# A minibinder at the surface of a GGDEF domain-containing protein

A glutamate in a loop of the target, a GGDEF domain-containing protein, is the landmark of this site. The starting design, a 92-residue minibinder, surrounds it with charged, polar and nonpolar side chains. The structures and the direction of every change in binding come from computation, and no measurement has confirmed them.

Target sequence: MYHEEAFRYLLASEAKRSVRSGYSFKVLLIYSIDKQGLIVHMDRDVVDTVVEALLRAVRETDYIGWYRQGHIVGAVLTVLGQDSEVEVSARIQQRLMDMIRTEVSAEKNSHLQVRICQQHELEGIE

Starting binder sequence: GREVTYDLRDDKDPPAVKDDLDALRKILLHAIADFALDQKDFDGWPDNSDLRSTKEPTRDGDIVTAEKELAGKRYRGTLDLAARTAIVRELN

The two are predicted to dock like this:
């Protein structure tokens, strides 16, 4: 799991390679919100569950790290063909939700967000 | 064999990752993937079960080298952190 600076560097590099190569990528962001909708620090047990689920689903070219240290876990799904893009994202999202349901309390689960983003959508989260 | 040089000078400042060998390996892996897909050696990136690493990444100063085998084809990636380039060469 990459530290924030390394993760963001790899993500910026991926965006440039996607333009050059024509292959696509997707960014999954996972974070907790409070009742006001503000992003809050993620509990360690929730982070461990999310990272374990992601590690089981990603390929060697994909990577997992902190989009925002301690607050937003990110995963970048790289080198996606047009035919596999939706299926890969949906499979990973479903695996995350299944593990979260079984390993995270219902209270914590109701505050957890999982988003699938393209690069231009990331600016709205900061 | 076949070879390509990628210009990385438009990337963000590498100091964020220059001492992170795993991140540098990932950069080289992505360069190798770009080369193999551009050459039509593969149709999309294979599952992890089809991948093999033939060599751990090595570093000598600003030069990082890694090799990868994909379905019987071997590639060498060389990252030059000073020149901000990645060279990918097909072996054999």

That glutamate is target E60. The binder's second helix lies across its loop and reaches target R17 and R20, while the first helix and the loop before it sit near target Y9. Each variant makes one substitution in the best design so far and is compared with that design.

## The second helix and the loop before the first

Binder A33→V, in the second helix, is predicted to stabilize the complex and is carried forward. Alanine has no lasting contact with the target, whereas valine rests against target V79, as binder P46 now does too. The added methyl groups probably fill out a small hydrophobic patch.

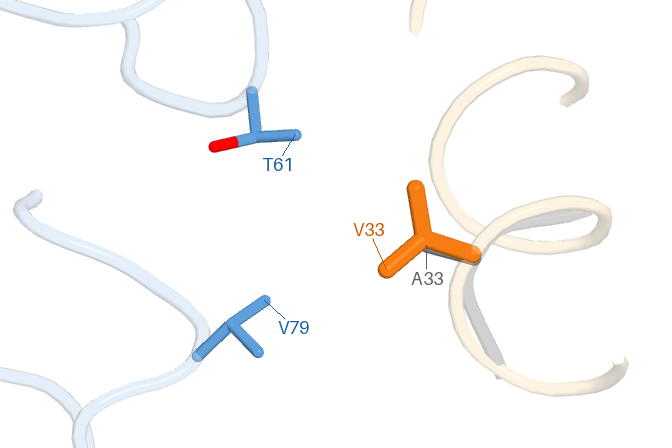
Binder A33→V beside target T61 and V79, with the old side chain in gray, the new one in orange and target residues in blue. In every panel, a dashed line is a polar contact in that particular model; the description keeps to bonds found in a majority of the models.

With D13→P, in the loop before the binder's first helix, the prediction is a more stable complex, and the substitution is kept. Aspartate has no consistent partner, but proline lies against target Y9, and neighboring binder P14 gains contact with target E5 and Y9. Proline offers the aromatic ring a nonpolar face and may also stiffen the loop in a useful shape.

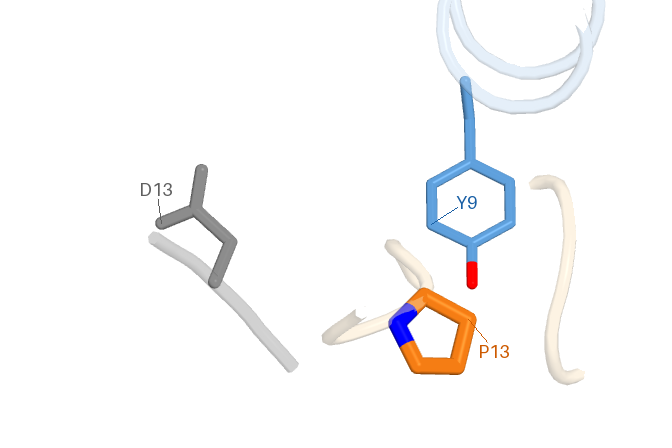
Binder D13→P beside target Y9, with the old binder superimposed on the new pose.

## Around the target's loops

L29→V, midway along the binder's second helix, is predicted to destabilize the complex, so leucine stays. Leucine fits against target E60 and T61, which valine only grazes. Binder H30 and W45 pick up contacts elsewhere, but these apparently cannot make up for the shorter reach.

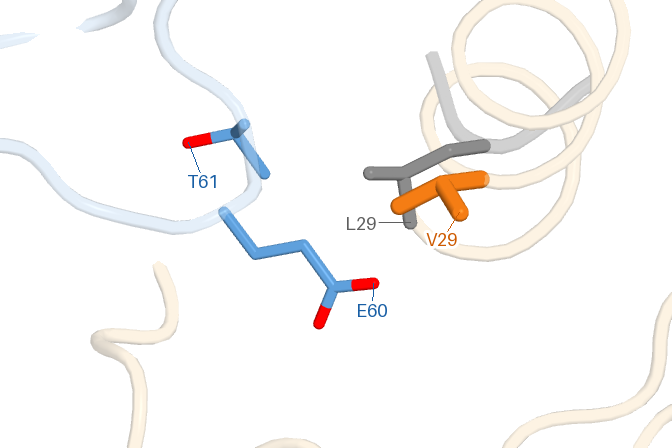
Binder L29→V with target E60 and T61.

Farther along that helix, L37→M leaves predicted stability about the same and is not adopted. Both side chains lean on target Y23, suggesting that either nonpolar shape serves. A hydrogen bond from the backbone of binder D22 to target Y2 disappears without evident cost.

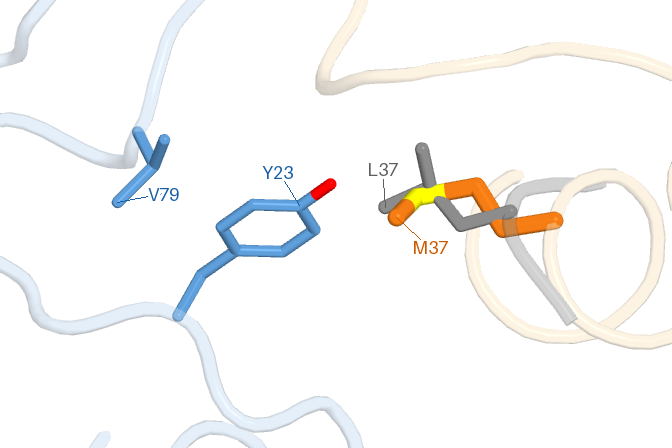
Binder L37→M with target Y23 and V79.

The variant W45→Y, in the binder loop after the second helix, is predicted to make little difference, and tryptophan remains. Tryptophan touches target R59, V79 and V88. Tyrosine keeps R59 and V88, trades V79 for L80 and adds a hydrogen bond to R59. The two aromatic residues seem to cover this patch comparably well.

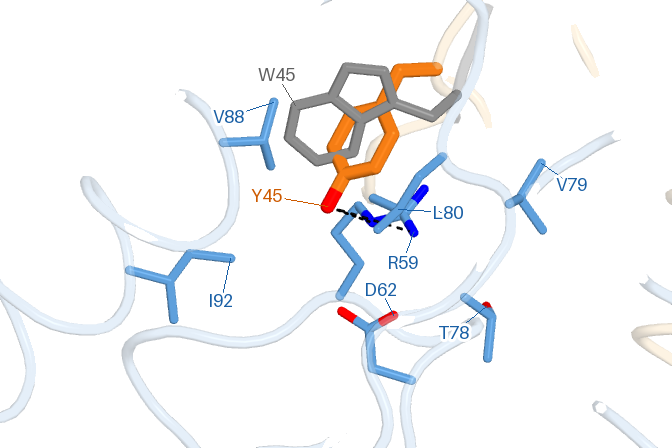
Binder W45→Y among target R59, D62, T78, V79, L80, V88 and I92.

Binder L29→F makes the modelled complex less stable and is set aside. Phenylalanine meets target E60 and T61 just as leucine does, while the backbone of binder D22 loses its bond to target Y2. That bond also vanishes harmlessly with L37→M, so the contacts do not explain the result well. The rigid ring may simply fit less comfortably.

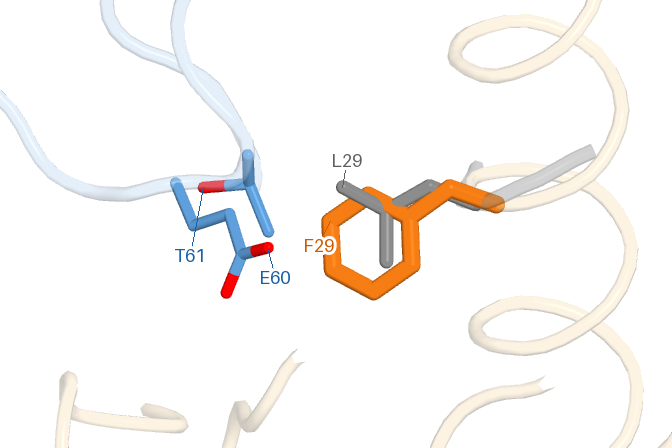
Binder L29→F with target E60 and T61.

## The early turns of the second helix

For binder K26→G, the prediction is destabilization, and lysine is retained. Lysine hydrogen-bonds to the backbone of target E60 and D62 and lies along target Y63. Glycine loses those bonds and hardly reaches Y63. The missing side chain is the likely cause, and glycine's flexibility may also loosen the helix.

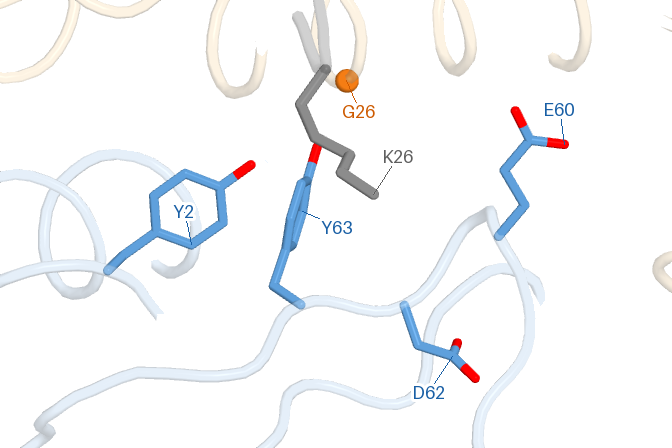
Binder K26→G with target Y2, E60, D62 and Y63.

A turn earlier, binder D22→P is expected to destabilize the complex and is dropped. The backbone hydrogen bond to target Y2 survives. Elsewhere, binder R25 loses its salt bridge to target E60 and binder P46 its backbone bond to target R59, while binder H30 and W45 gain contacts. Proline may shift how the helix sits, though these mixed changes point to no single cause.

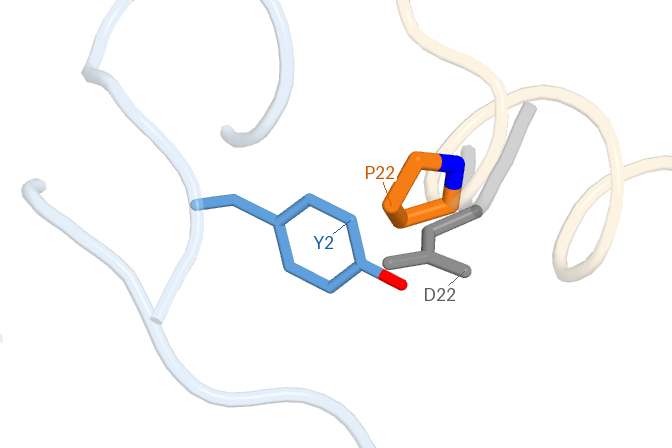
Binder D22→P beside target Y2.

Binder R25→V is predicted to stabilize the complex, and this variant becomes the best design so far. Arginine forms a salt bridge with target E60, whereas valine makes no persistent target contact. Meanwhile, the backbone of binder H30 gains a hydrogen bond to target R17. The local contacts do not account for the benefit, but an exposed salt bridge can be worth little once the costs of shedding water and ordering a long side chain are paid.

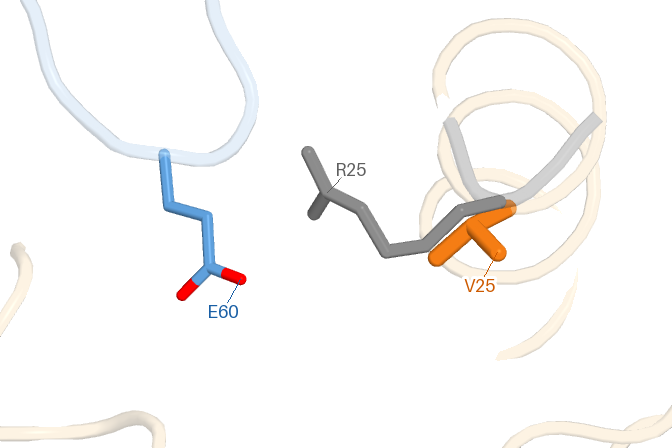
Binder R25→V beside target E60.

## The target's E60 loop and Y9 helix

L29→Y in the binder is predicted to destabilize the complex severely, so it is rejected. Tyrosine keeps leucine's contact with target E60 but not with T61. Among other rearrangements, binder K26 leaves target Y63 and binder W45 leaves target L80. Taken with valine and phenylalanine, this suggests a space suited to leucine, where a shorter side chain falls short and an aromatic one fits awkwardly.

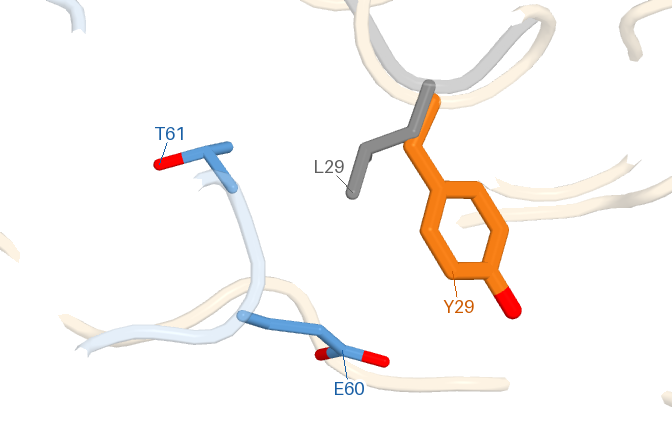
Binder L29→Y with target E60 and T61.

Computed stability is essentially unchanged by D47→S, in the binder loop that carries W45, and aspartate stays. Aspartate rests against target R59, while serine merely brushes it. Despite the opposite charges of the original pair, their contact seems to contribute little.

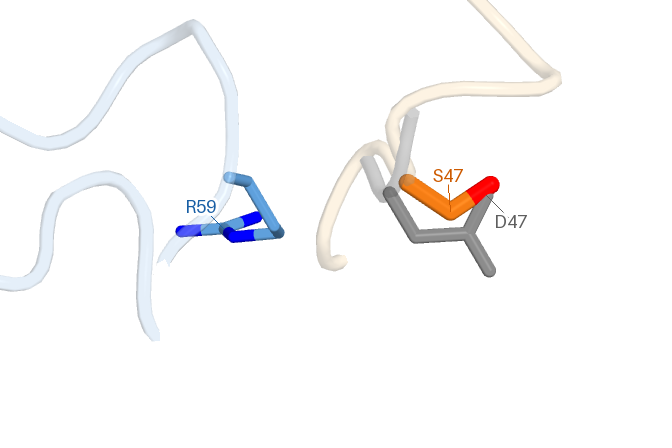
Binder D47→S beside target R59.

In the binder's first helix, V17→F brings a large predicted destabilization and is discarded. Valine nestles against target A6 and Y9, and phenylalanine reaches L10 as well. However, binder A16 parts from target E5, binder D22 loses its backbone bond to target Y2, and binder K26 comes off target Y63. The bulky ring probably pushes the neighboring surfaces apart.

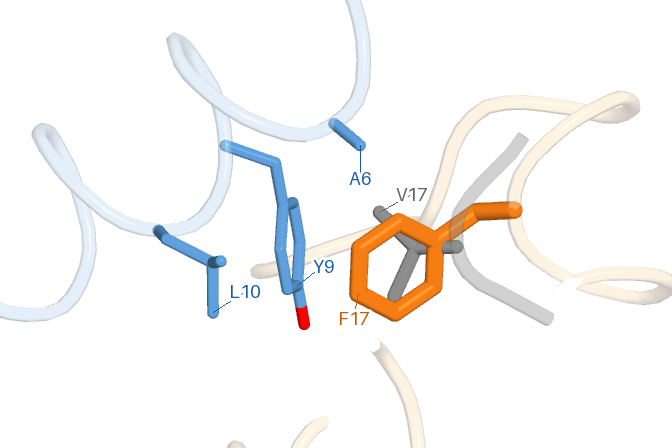
Binder V17→F with target A6, Y9 and L10.

The binder loop substitution D47→E is predicted to be roughly neutral and is not taken forward. Glutamate keeps the charge but only skims target R59 and R91, in place of aspartate's closer contact with R59. Together with the serine variant, it suggests a tolerant position.

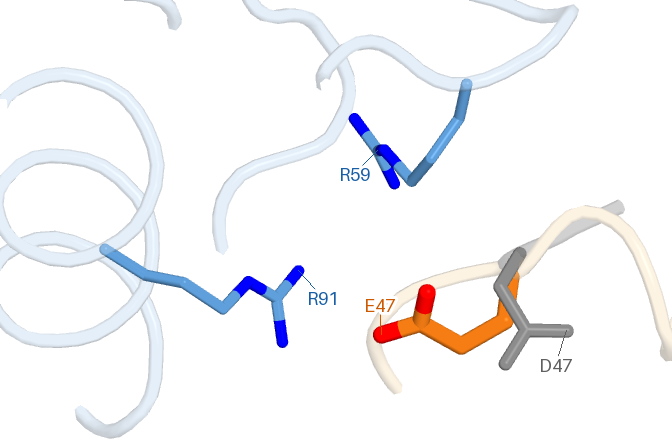
Binder D47→E with target R59 and R91.

P13→W, in the loop before the binder's first helix, is computed to destabilize the complex, leaving proline in place. Tryptophan still lies against target Y9 and adds a hydrogen bond to it. Yet binder D11 loses both its backbone bond and its packing with Y9, and binder D34 loses its salt bridge to target R20. Compact proline may matter as much for positioning its neighbors as for its own contact.

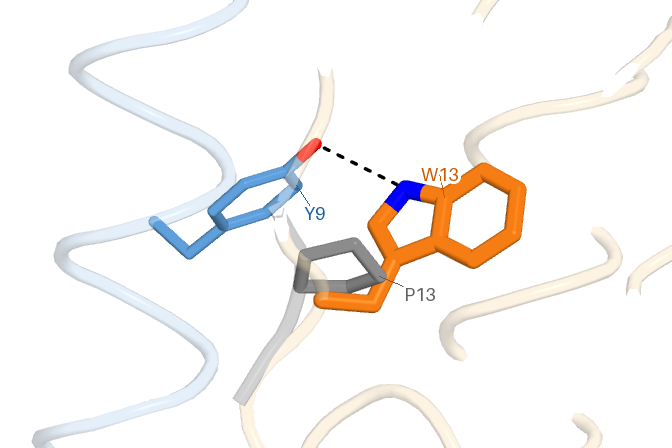
Binder P13→W beside target Y9.

## Facing target R17 and R20

Binder D34→P, in the second helix, is predicted to destabilize the complex greatly and is not kept. Aspartate forms salt bridges with target R17 and R20, while proline touches target Y23 instead. Binder D11 also loses its hold on target Y9. Proline both removes a charge and tends to distort helices, and this variant alone cannot separate those effects.

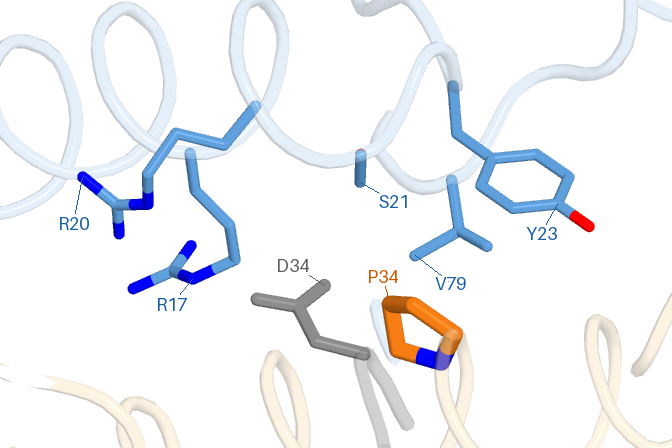
Binder D34→P with target R17, R20, S21, Y23 and V79.

At the same position, D34→A yields a far less stable complex in the prediction, so aspartate remains. Alanine gives up the salt bridges and makes only faint contact with target S21, while binder W45 slips away from target R59 and V88. Because alanine suits helices well, the lost pairing of charges is the likeliest explanation shared by both substitutions.

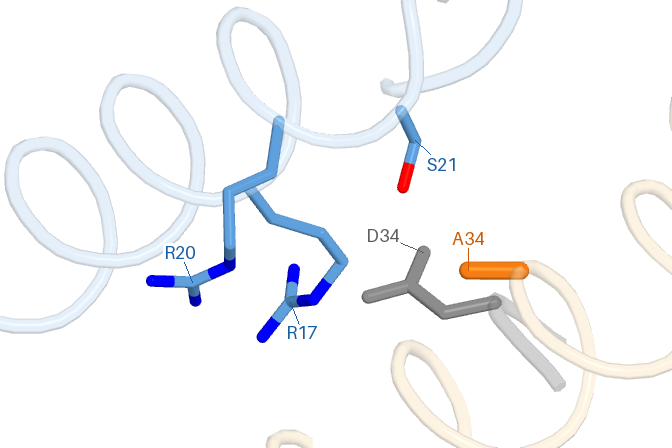
Binder D34→A with target R17, R20 and S21.

## The whole interface

The best design overall carries D13→P/R25→V/A33→V and is predicted to form a far more stable complex than the starting design.

Final binder sequence: GREVTYDLRDDKPPPAVKDDLDALVKILLHAIVDFALDQKDFDGWPDNSDLRSTKEPTRDGDIVTAEKELAGKRYRGTLDLAARTAIVRELN

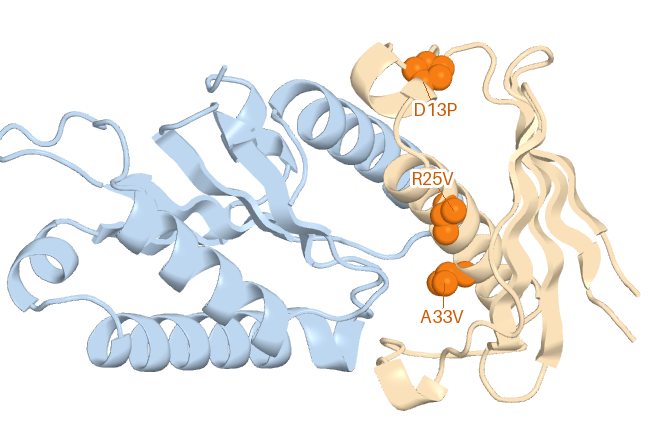
The whole final complex, with the target in pale blue, the binder in pale orange and the side chains that differ from the start as orange spheres.

The predictions favor a second helix that presents aspartate at binder position 34 to target R17 and R20, lysine at 26 to the backbone of target E60 and D62, and leucine at 29 to target E60 and T61. Valine is preferred over alanine at binder position 33, against target V79, and over arginine at 25, where the salt bridge appears dispensable. Around target Y9, they favor compact nonpolar residues: proline at binder position 13 and valine at 17.

Binder positions 37, 45 and 47 look more forgiving, accepting leucine or methionine, tryptophan or tyrosine, and aspartate, serine or glutamate, respectively. The predictions argue against aromatic bulk at binder positions 13, 17 and 29, shortening the side chain at 26 or 29, placing proline at 22 or 34, and removing the negative charge that faces target R17 and R20.